The target is UPF0235 protein TVD_06975 from Gammaproteobacteria.

Target sequence: MGRLKVKVAPGSKRNAIGGWMGDTLKLKVQAPPEKGRANAAVIELLAAELGCSKSAVQVVAGATSRSKTVVVEGWSEAELHRALSS

Starting nanobody binder, numbered sequentially along its chain: EVQLVESGGRLVRTGGSLRLSCAASGSTSSILITGWFRQAPGKEREVVALITNRTGSTWHADFVKGRFTISRDNAKNTVYLQMNSLKPEDTAVYYCAAFAYRPTDQYWGQGTQVTVSS

The two are predicted to dock like this:
């Protein structure tokens, strides 16, 4: 599995990949910052971008924080970095 | 509805080894990922190692790479952390955690204290 460090900007106009800041992927989500809603939006956005099942994507740290750790089953960190570098 | 029981934390000398165990019970078929986390005094909880339920794929944090190994015994529903070459900075409360499909379905053990003396 591969690990992603993400930074979430809640309350954005659209759900979107916001680019890389070093090794951290910026994500823009429409959902409010409330626990659970932002996490679900992160999972849906990454699964859609990667073309994988939502069940392959898990938030394992930072559930209540803008700075989150996400893991994706079936992908290496290198594969994730390439796929998400649009 | 998943219970995690950790064991094996104790005082060990620098350079020593220790194996932590995390026994899972209840609705364990729903678990997708199990892992070890640690929290030292005055620090935030940090992820140490993760293992997937279906394939046994693993991930280890860089600060433990080559020293710690996560493993799983599926027959016993038990996840282990083998800790070698222990250092004083490894002193922390170690937590076992399990993550199911829904983001709100996270289960945590009570923690086990590991203390590494110089």
């Amino acid at each position: 599995m591969g690990r992603l460090k993400v930074k979430v900007a809640p309350g954005s106009k659209r759900n979107a990949i916001g680019g890389w800041m070093g090794d951290t992927l910026k994500l823009k989500v429409q959902a409010p910052p409330e626990k659970g809603r932002a996490n679900a939006a992160v999972i849906e956005l990454l699964a859609a971008e990667l073309g994988c099942s939502k069940s392959a994507v898990q938030v394992v740290a930072g559930a209540t924080s803008r700075s989150k750790t996400v893991v994706v089953e079936g992908w290496s960190e290198a594969e994730l970095h390439r796929a998400l570098s649009s | 509805e998943v219970q995690l029981v950790e064991s094996g934390g104790r005082l060990v000398r620098t350079g020593g080894s220790l194996r932590l165990s995390c026994a899972a019970s209840g609705s364990t078929s729903s678990i997708l990922i199990t892992g070890w986390f640690r929290q030292a005094p005055g620090k935030e909880r940090e992820v140490v190692a993760l293992i997937t339920n279906r394939t046994g794929s693993t991930w280890h944090a860089d600060f433990v790479k080559g020293r710690f190994t996560i493993s799983r015994d599926n027959a016993k529903n038990t996840v282990y952390l083998q800790m070698n070459s222990l250092k004083p900075e490894d002193t922390a409360v170690y937590y076992c955690a399990a993550f199911a499909y829904r983001p709100t379905d996270q289960y945590w053990g009570q923690g086990t204290q590991v203390t590494v003396s110089s």

Every structure and binding effect here is computed rather than measured, reflecting how a prediction model judges the interface.

## Design 1

Q: Binder I33, in CDR1, rests against target Q58. What does shortening it with I33->V do?

A: Binding is predicted to stay about the same, so the starting binder remains the parent sequence. V33 still meets target Q58, suggesting that this contact can spare a methyl group.

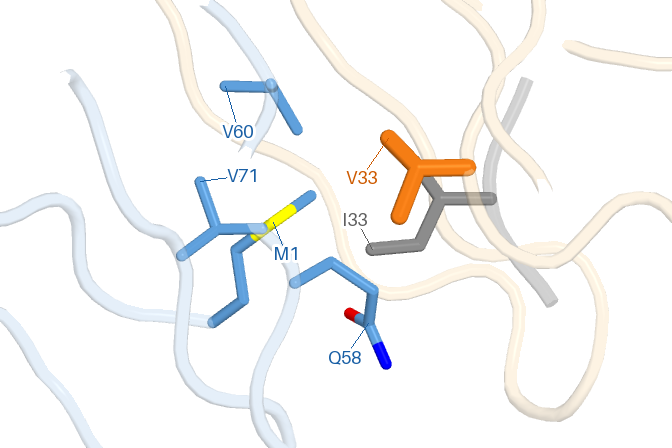
I33->V near target M1, Q58, V60 and V71, with the old side chain gray, the new one orange and target residues blue. Each close-up shows one of several predicted models, with close polar atoms joined by dashes; a bond that most other predictions lack is treated as absent in the text.

## Design 2

Q: Binder L50 touches target M1, F99 touches target V60, and Y101 lies against target K54 and S55. What follows from L50->F, F99->I and Y101->T?

A: Predicted binding hardly moves, and the parent sequence stays. F50 reaches target M1, V60 and V71, I99 keeps target V60, and T101 has no stable partner. Extra hydrophobic packing may offset the lost tyrosine contacts.

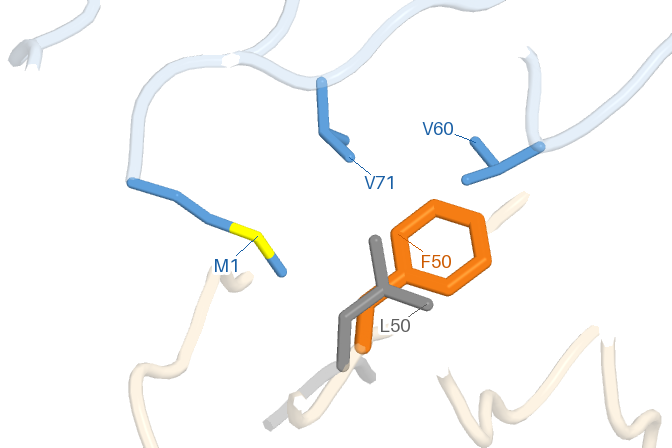
L50->F beside target M1, V60 and V71.

## Design 3

Q: Binder I33 and L50 contact target Q58 and M1 respectively, while A100 grazes target Q58. How do I33->P, L50->E and A100->P fare?

A: They are predicted to impair binding and are dropped. The model cannot place this binder reliably. A charge beside hydrophobic target residues could be responsible, as could prolines, which restrict the backbone and remove its hydrogen-bond donors.

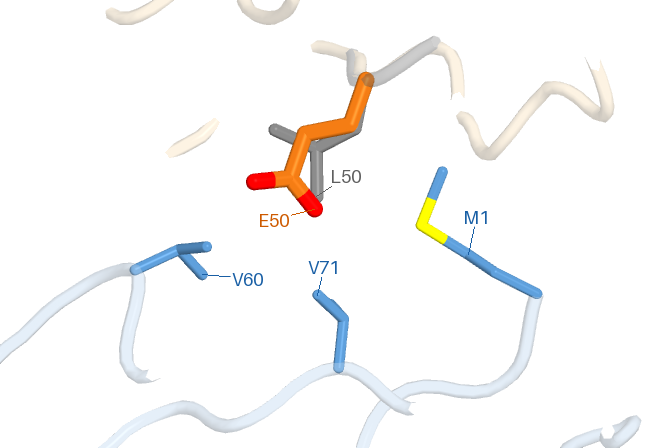
L50->E laid onto the parent pose, near target M1, V60 and V71.

## Design 4

Q: In binder CDR2, T52 touches target M1 and E73, T58 has no consistent contact, and W59 lies against target R3 and hydrogen-bonds to target E77. What about T52->V, T58->V and W59->Q?

A: The prediction is impaired binding, and none is kept. No dependable bound arrangement emerges. Losing the tryptophan's broad ring or the hydroxyl near target E73 may hurt, but the swaps cannot be separated.

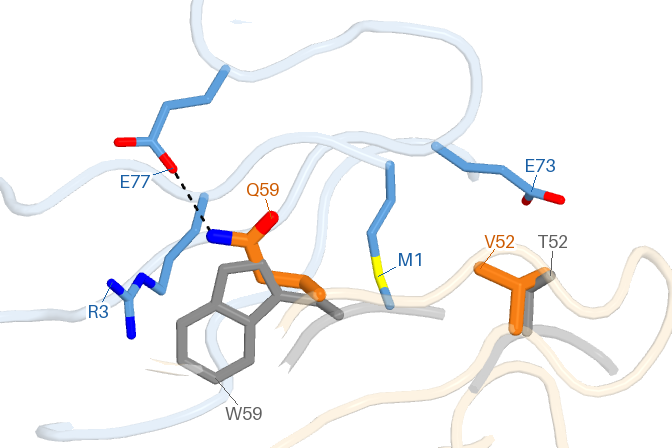
W59->Q and T52->V with target M1, R3, E73 and E77.

## Design 5

Q: Binder Y101, in CDR3, leans on target K54 and S55. Does the larger ring of Y101->W matter?

A: Binding is predicted to be essentially unchanged, so tyrosine stays. W101 packs only against target S55, and its extra area apparently finds nothing more to cover.

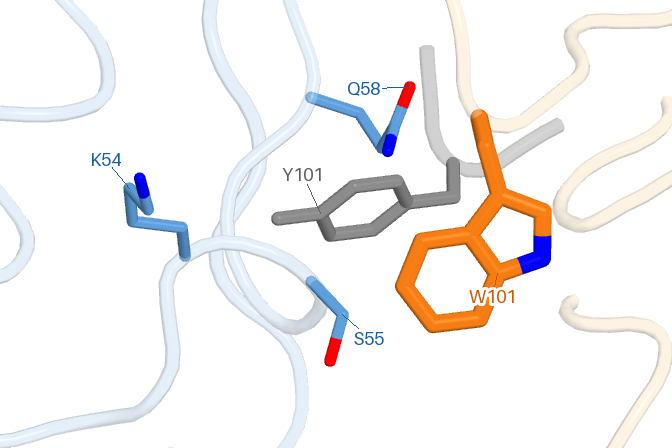
Y101->W near target K54, S55 and Q58.

## Design 6

Q: Binder L32 contacts target S55, F99 contacts target V60, and Y101 contacts target K54 and S55. What comes of L32->H, F99->Y and Y101->N?

A: The swaps leave predicted binding about level and are not adopted. Y99 packs against target Q58 and V60 and hydrogen-bonds to the latter's backbone, while H32 and N101 only skim the target. Gains and losses may cancel.

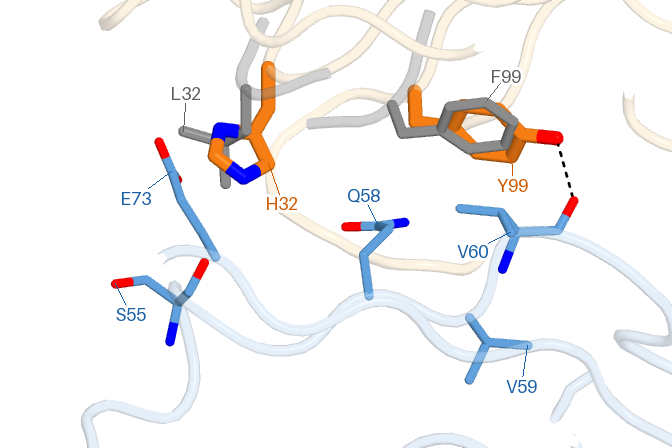
F99->Y and L32->H with target S55, Q58, V60 and E73.

## Design 7

Q: Binder I33 meets target Q58, T52 meets target M1 and E73, and T55 brushes that glutamate. What is the effect of I33->R, T52->R and T55->K?

A: This set is predicted to impair binding and is discarded. The binder's placement becomes uncertain. Although target E73 is negatively charged, three long cationic side chains may crowd the site or repel one another.

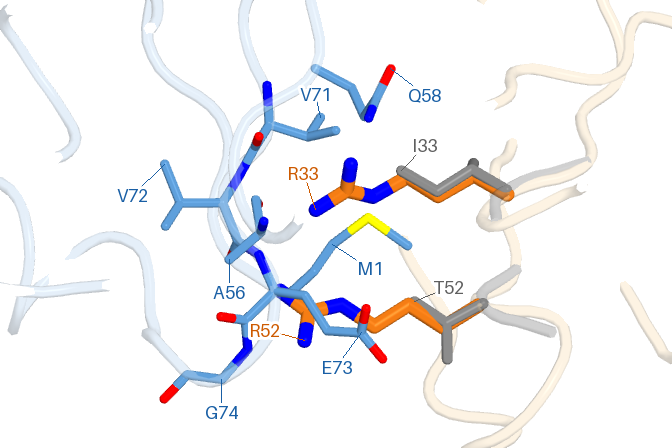
I33->R and T52->R laid onto the parent pose, near target M1, Q58, V71 and E73.

## Design 8

Q: Binder T52 sits against target M1 and E73. What happens with T52->S?

A: This swap is predicted to improve binding greatly, and it enters the parent sequence. Binder S52 and T55 both hydrogen-bond to target E73, and P103 adds contact with target N39. Removing the methyl group may let the hydroxyl fit the carboxylate better. Similar hydrogen bonds appear in design 1 without benefit, however, so they do not fully explain the gain.

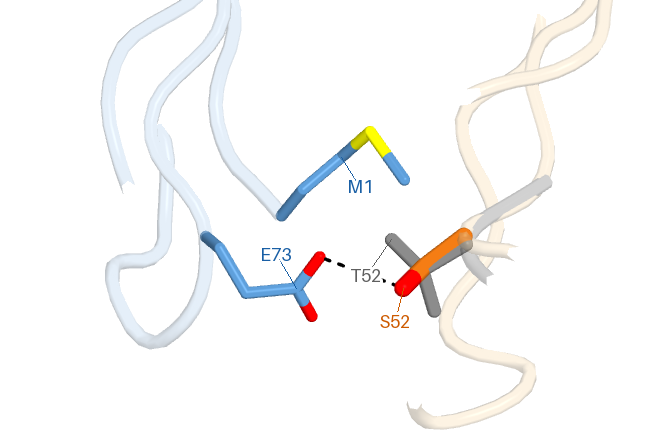
T52->S beside target M1 and E73.

## Design 9

Q: Binder I33 now nestles among target M1, Q58 and V71, F99 touches target V60, and P103 touches target N39 and I43. What do I33->F, F99->Y and P103->G bring?

A: Severely impaired binding is predicted, so the parent sequence stands. The model finds no trustworthy pose. Since design 6 tolerates Y99, bulk at binder position 33 or flexibility at 103 seems the likelier cause.

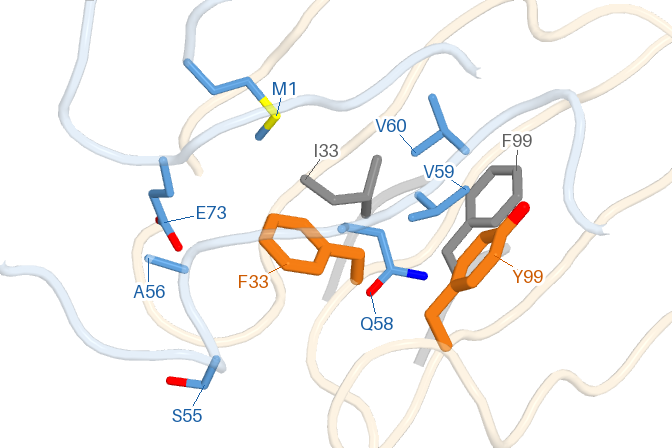
I33->F and F99->Y near target M1, S55, Q58 and V60.

## Design 10

Q: Binder L32 grazes target S55 and Q58, I33 contacts target M1, Q58 and V71, and P103 contacts target N39 and I43. How do L32->R, I33->L and P103->T compare?

A: They are predicted to impair binding and are left behind. R32 hydrogen-bonds to the backbone of target S55 and A56 and forms a salt bridge with target E73. Yet L33 misses target V71, and T103 has no lasting contact. The lost packing may outweigh the polar gains.

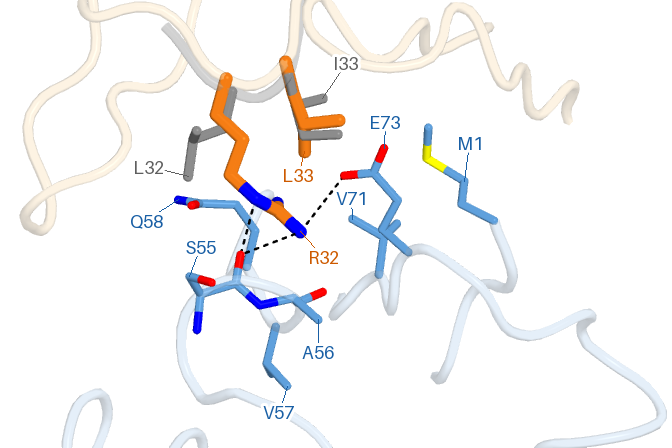
I33->L and L32->R with target M1, S55, A56, Q58, V71 and E73.

## Design 11

Q: Binder S52 hydrogen-bonds to target E73. What does S52->D do?

A: Aspartate is predicted to impair binding sharply, so serine stays. No reliable complex is modelled. The likely reason is that a hydrogen-bond donor gives way to a negative charge beside the target's carboxylate.

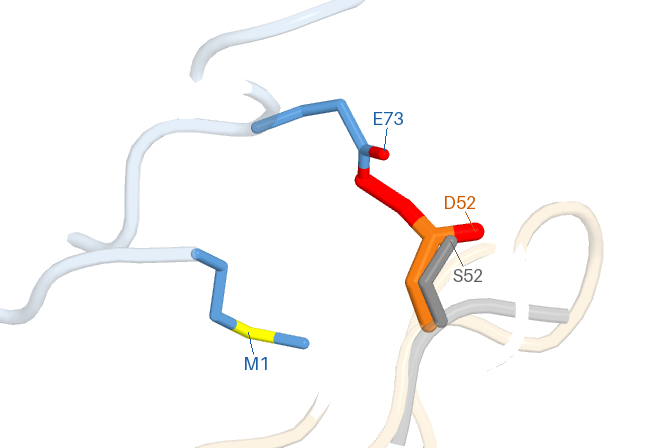
S52->D beside target M1 and E73.

## Design 12

Q: Binder I33 touches target M1, Q58 and V71, R54 hydrogen-bonds to the backbone of target S55, and P103 touches target N39 and I43. What results from I33->L, R54->S and P103->K?

A: Together they are predicted to impair binding heavily, and none carries forward. L33 loses target V71, S54 merely brushes target E73, and K103 finds no regular partner. Losses in all three binding loops may add up.

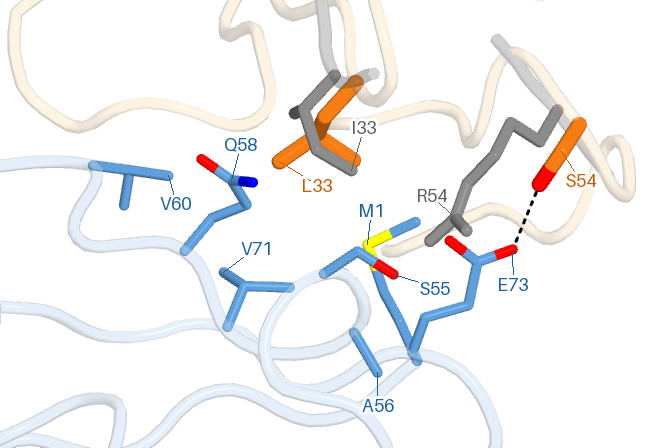
I33->L and R54->S near target M1, S55, Q58, V71 and E73.

## Design 13

Q: Binder P103 rests on target N39 and I43. What does P103->K do alone?

A: Predicted binding is impaired, and proline stays. K103 makes no stable contact, although binder Y101 picks up target K54. Proline's compact, rigid ring probably suits this surface better than a flexible, charged chain. The larger drop in design 12 suggests that its other swaps add a cost there.

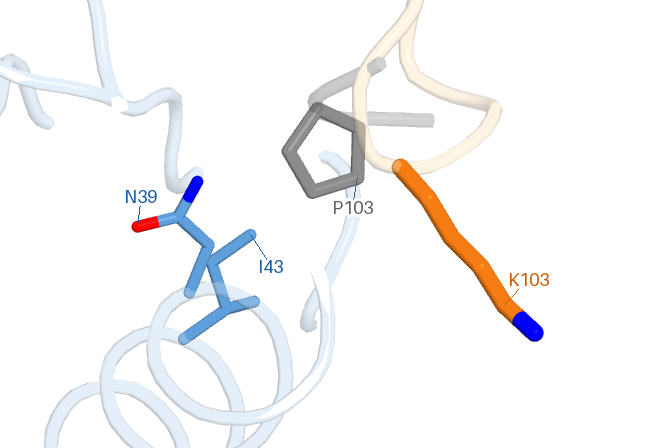
P103->K beside target N39 and I43.

## Design 14

Q: Binder L32 skims target S55 and Q58, N53 has no consistent contact, and T55 packs against and hydrogen-bonds to target E73. What about L32->N, N53->S and T55->R?

A: The trio is predicted to improve binding and joins the parent sequence. N32 hydrogen-bonds to target Q58 and the backbone of target S55. Binder S53 remains unengaged, R55 lies against target E73, and S57 moves its hydrogen bond from the target's M1 backbone to E73. Better polar matching is plausible, though no single swap can take the credit.

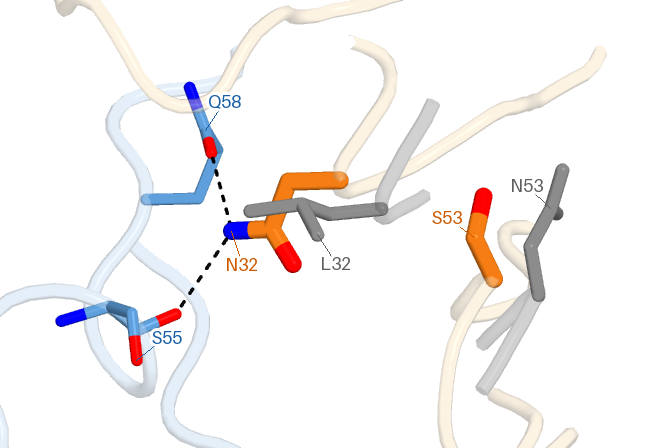
L32->N and N53->S with target S55 and Q58.

## Design 15

Q: Binder N32 hydrogen-bonds to target S55 and Q58, R55 contacts target E73, and T58 grazes target M1. How do N32->L, R55->H and T58->I fare?

A: Impaired binding is predicted, leaving the parent sequence in place. L32 touches target Q58 but loses both hydrogen bonds, while H55 and I58 keep their predecessors' contacts. Binder A100 also loses its backbone hydrogen bond to target Q58. A thinner polar network may explain the decline.

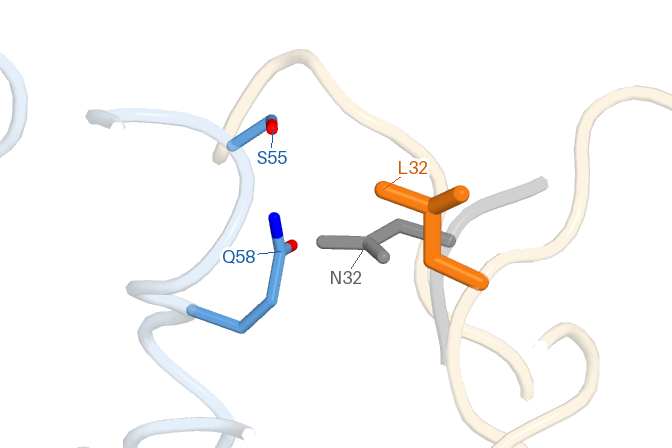
N32->L beside target S55 and Q58.

## Design 16

Q: Binder R54 now only brushes target S55, A100 hydrogen-bonds through its backbone to target Q58, and R102 has no regular partner. What follows from R54->S, A100->L and R102->D?

A: These swaps are predicted to improve binding, and all enter the parent sequence. S54 grazes target E73, L100 keeps the backbone bond, and D102 stays unengaged, while binder N32 loses its bond to target Q58. The contacts do not explain the gain.

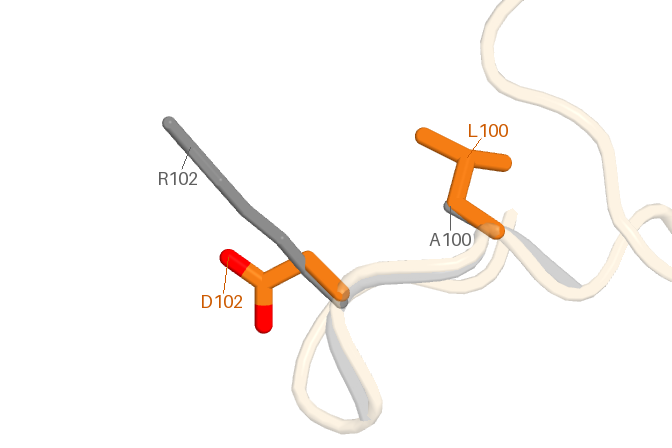
A100->L and R102->D, with no target residue close enough to draw.

## Design 17

Q: Binder F99 covers target Q58 and V60, Y101 meets target S55, and P103 meets target I43. What is the effect of F99->R, Y101->Q and P103->T?

A: They are predicted to impair binding greatly and are not kept. The binder shifts, with R99 hydrogen-bonding to target Q58 and the backbone of target K54 and V57. Q101 and T103 make only glancing contacts, and binder L50 leaves target V60 and V71. The new hydrogen bonds apparently cannot replace the hydrophobic packing.

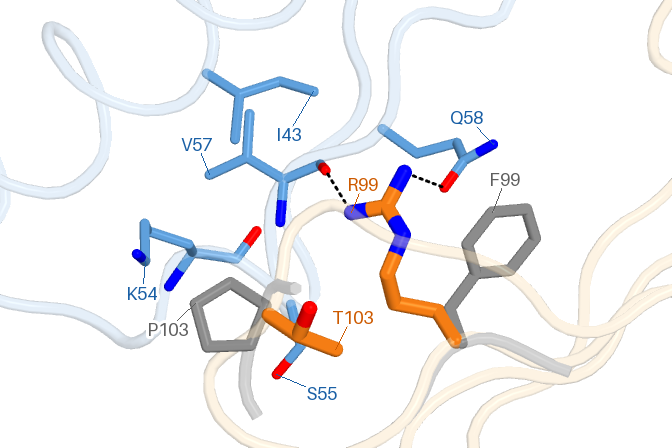
F99->R and P103->T, with the parent binder laid onto this design's pose, near target I43, K54, S55, V57 and Q58.

## What this target wants

Design 16 is the best overall and is predicted to bind far better than the start. It carries L32->N, T52->S, N53->S, R54->S, T55->R, A100->L and R102->D.

Final sequence: EVQLVESGGRLVRTGGSLRLSCAASGSTSSINITGWFRQAPGKEREVVALISSSRGSTWHADFVKGRFTISRDNAKNTVYLQMNSLKPEDTAVYYCAAFLYDPTDQYWGQGTQVTVSS

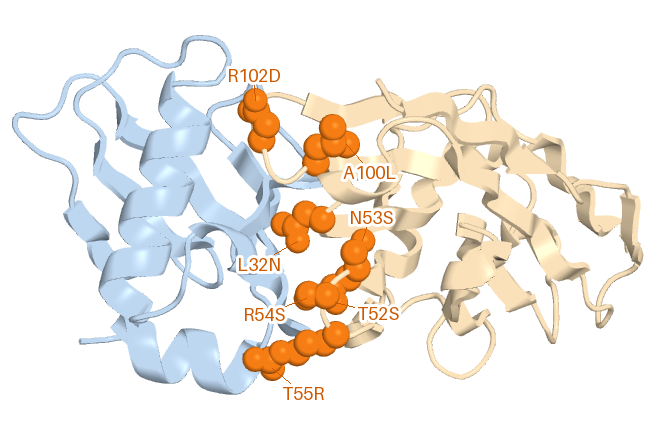
The final complex, with the target pale blue, the binder pale orange and side chains that differ from the start as orange spheres.

The predictions favor hydrogen-bond donors around target E73. Serine at binder position 52 has the clearest support, and in the final model binder S57 adds a hydrogen bond and R55 a salt bridge. Elsewhere, the small amide of binder N32 bonds to the backbone of target S55, and the backbone of binder L100 bonds to target Q58.

They also favor preserving the binder's nonpolar packing: medium aliphatic I33 on target M1 and Q58, hydrophobic L50 on target V60 and V71, aromatic W59 on target M1 and R3, F99 on target Q58 and V60, and compact P103 on target I43. In the starting binder, valine at 33 or tryptophan at 101 is tolerated.

The clearest swaps to avoid are aspartate at binder position 52 and lysine at 103. Combined swaps also caution against bulk at 33, charge at 50, losing W59, and trading CDR3 packing for polar side chains, even when new hydrogen bonds appear.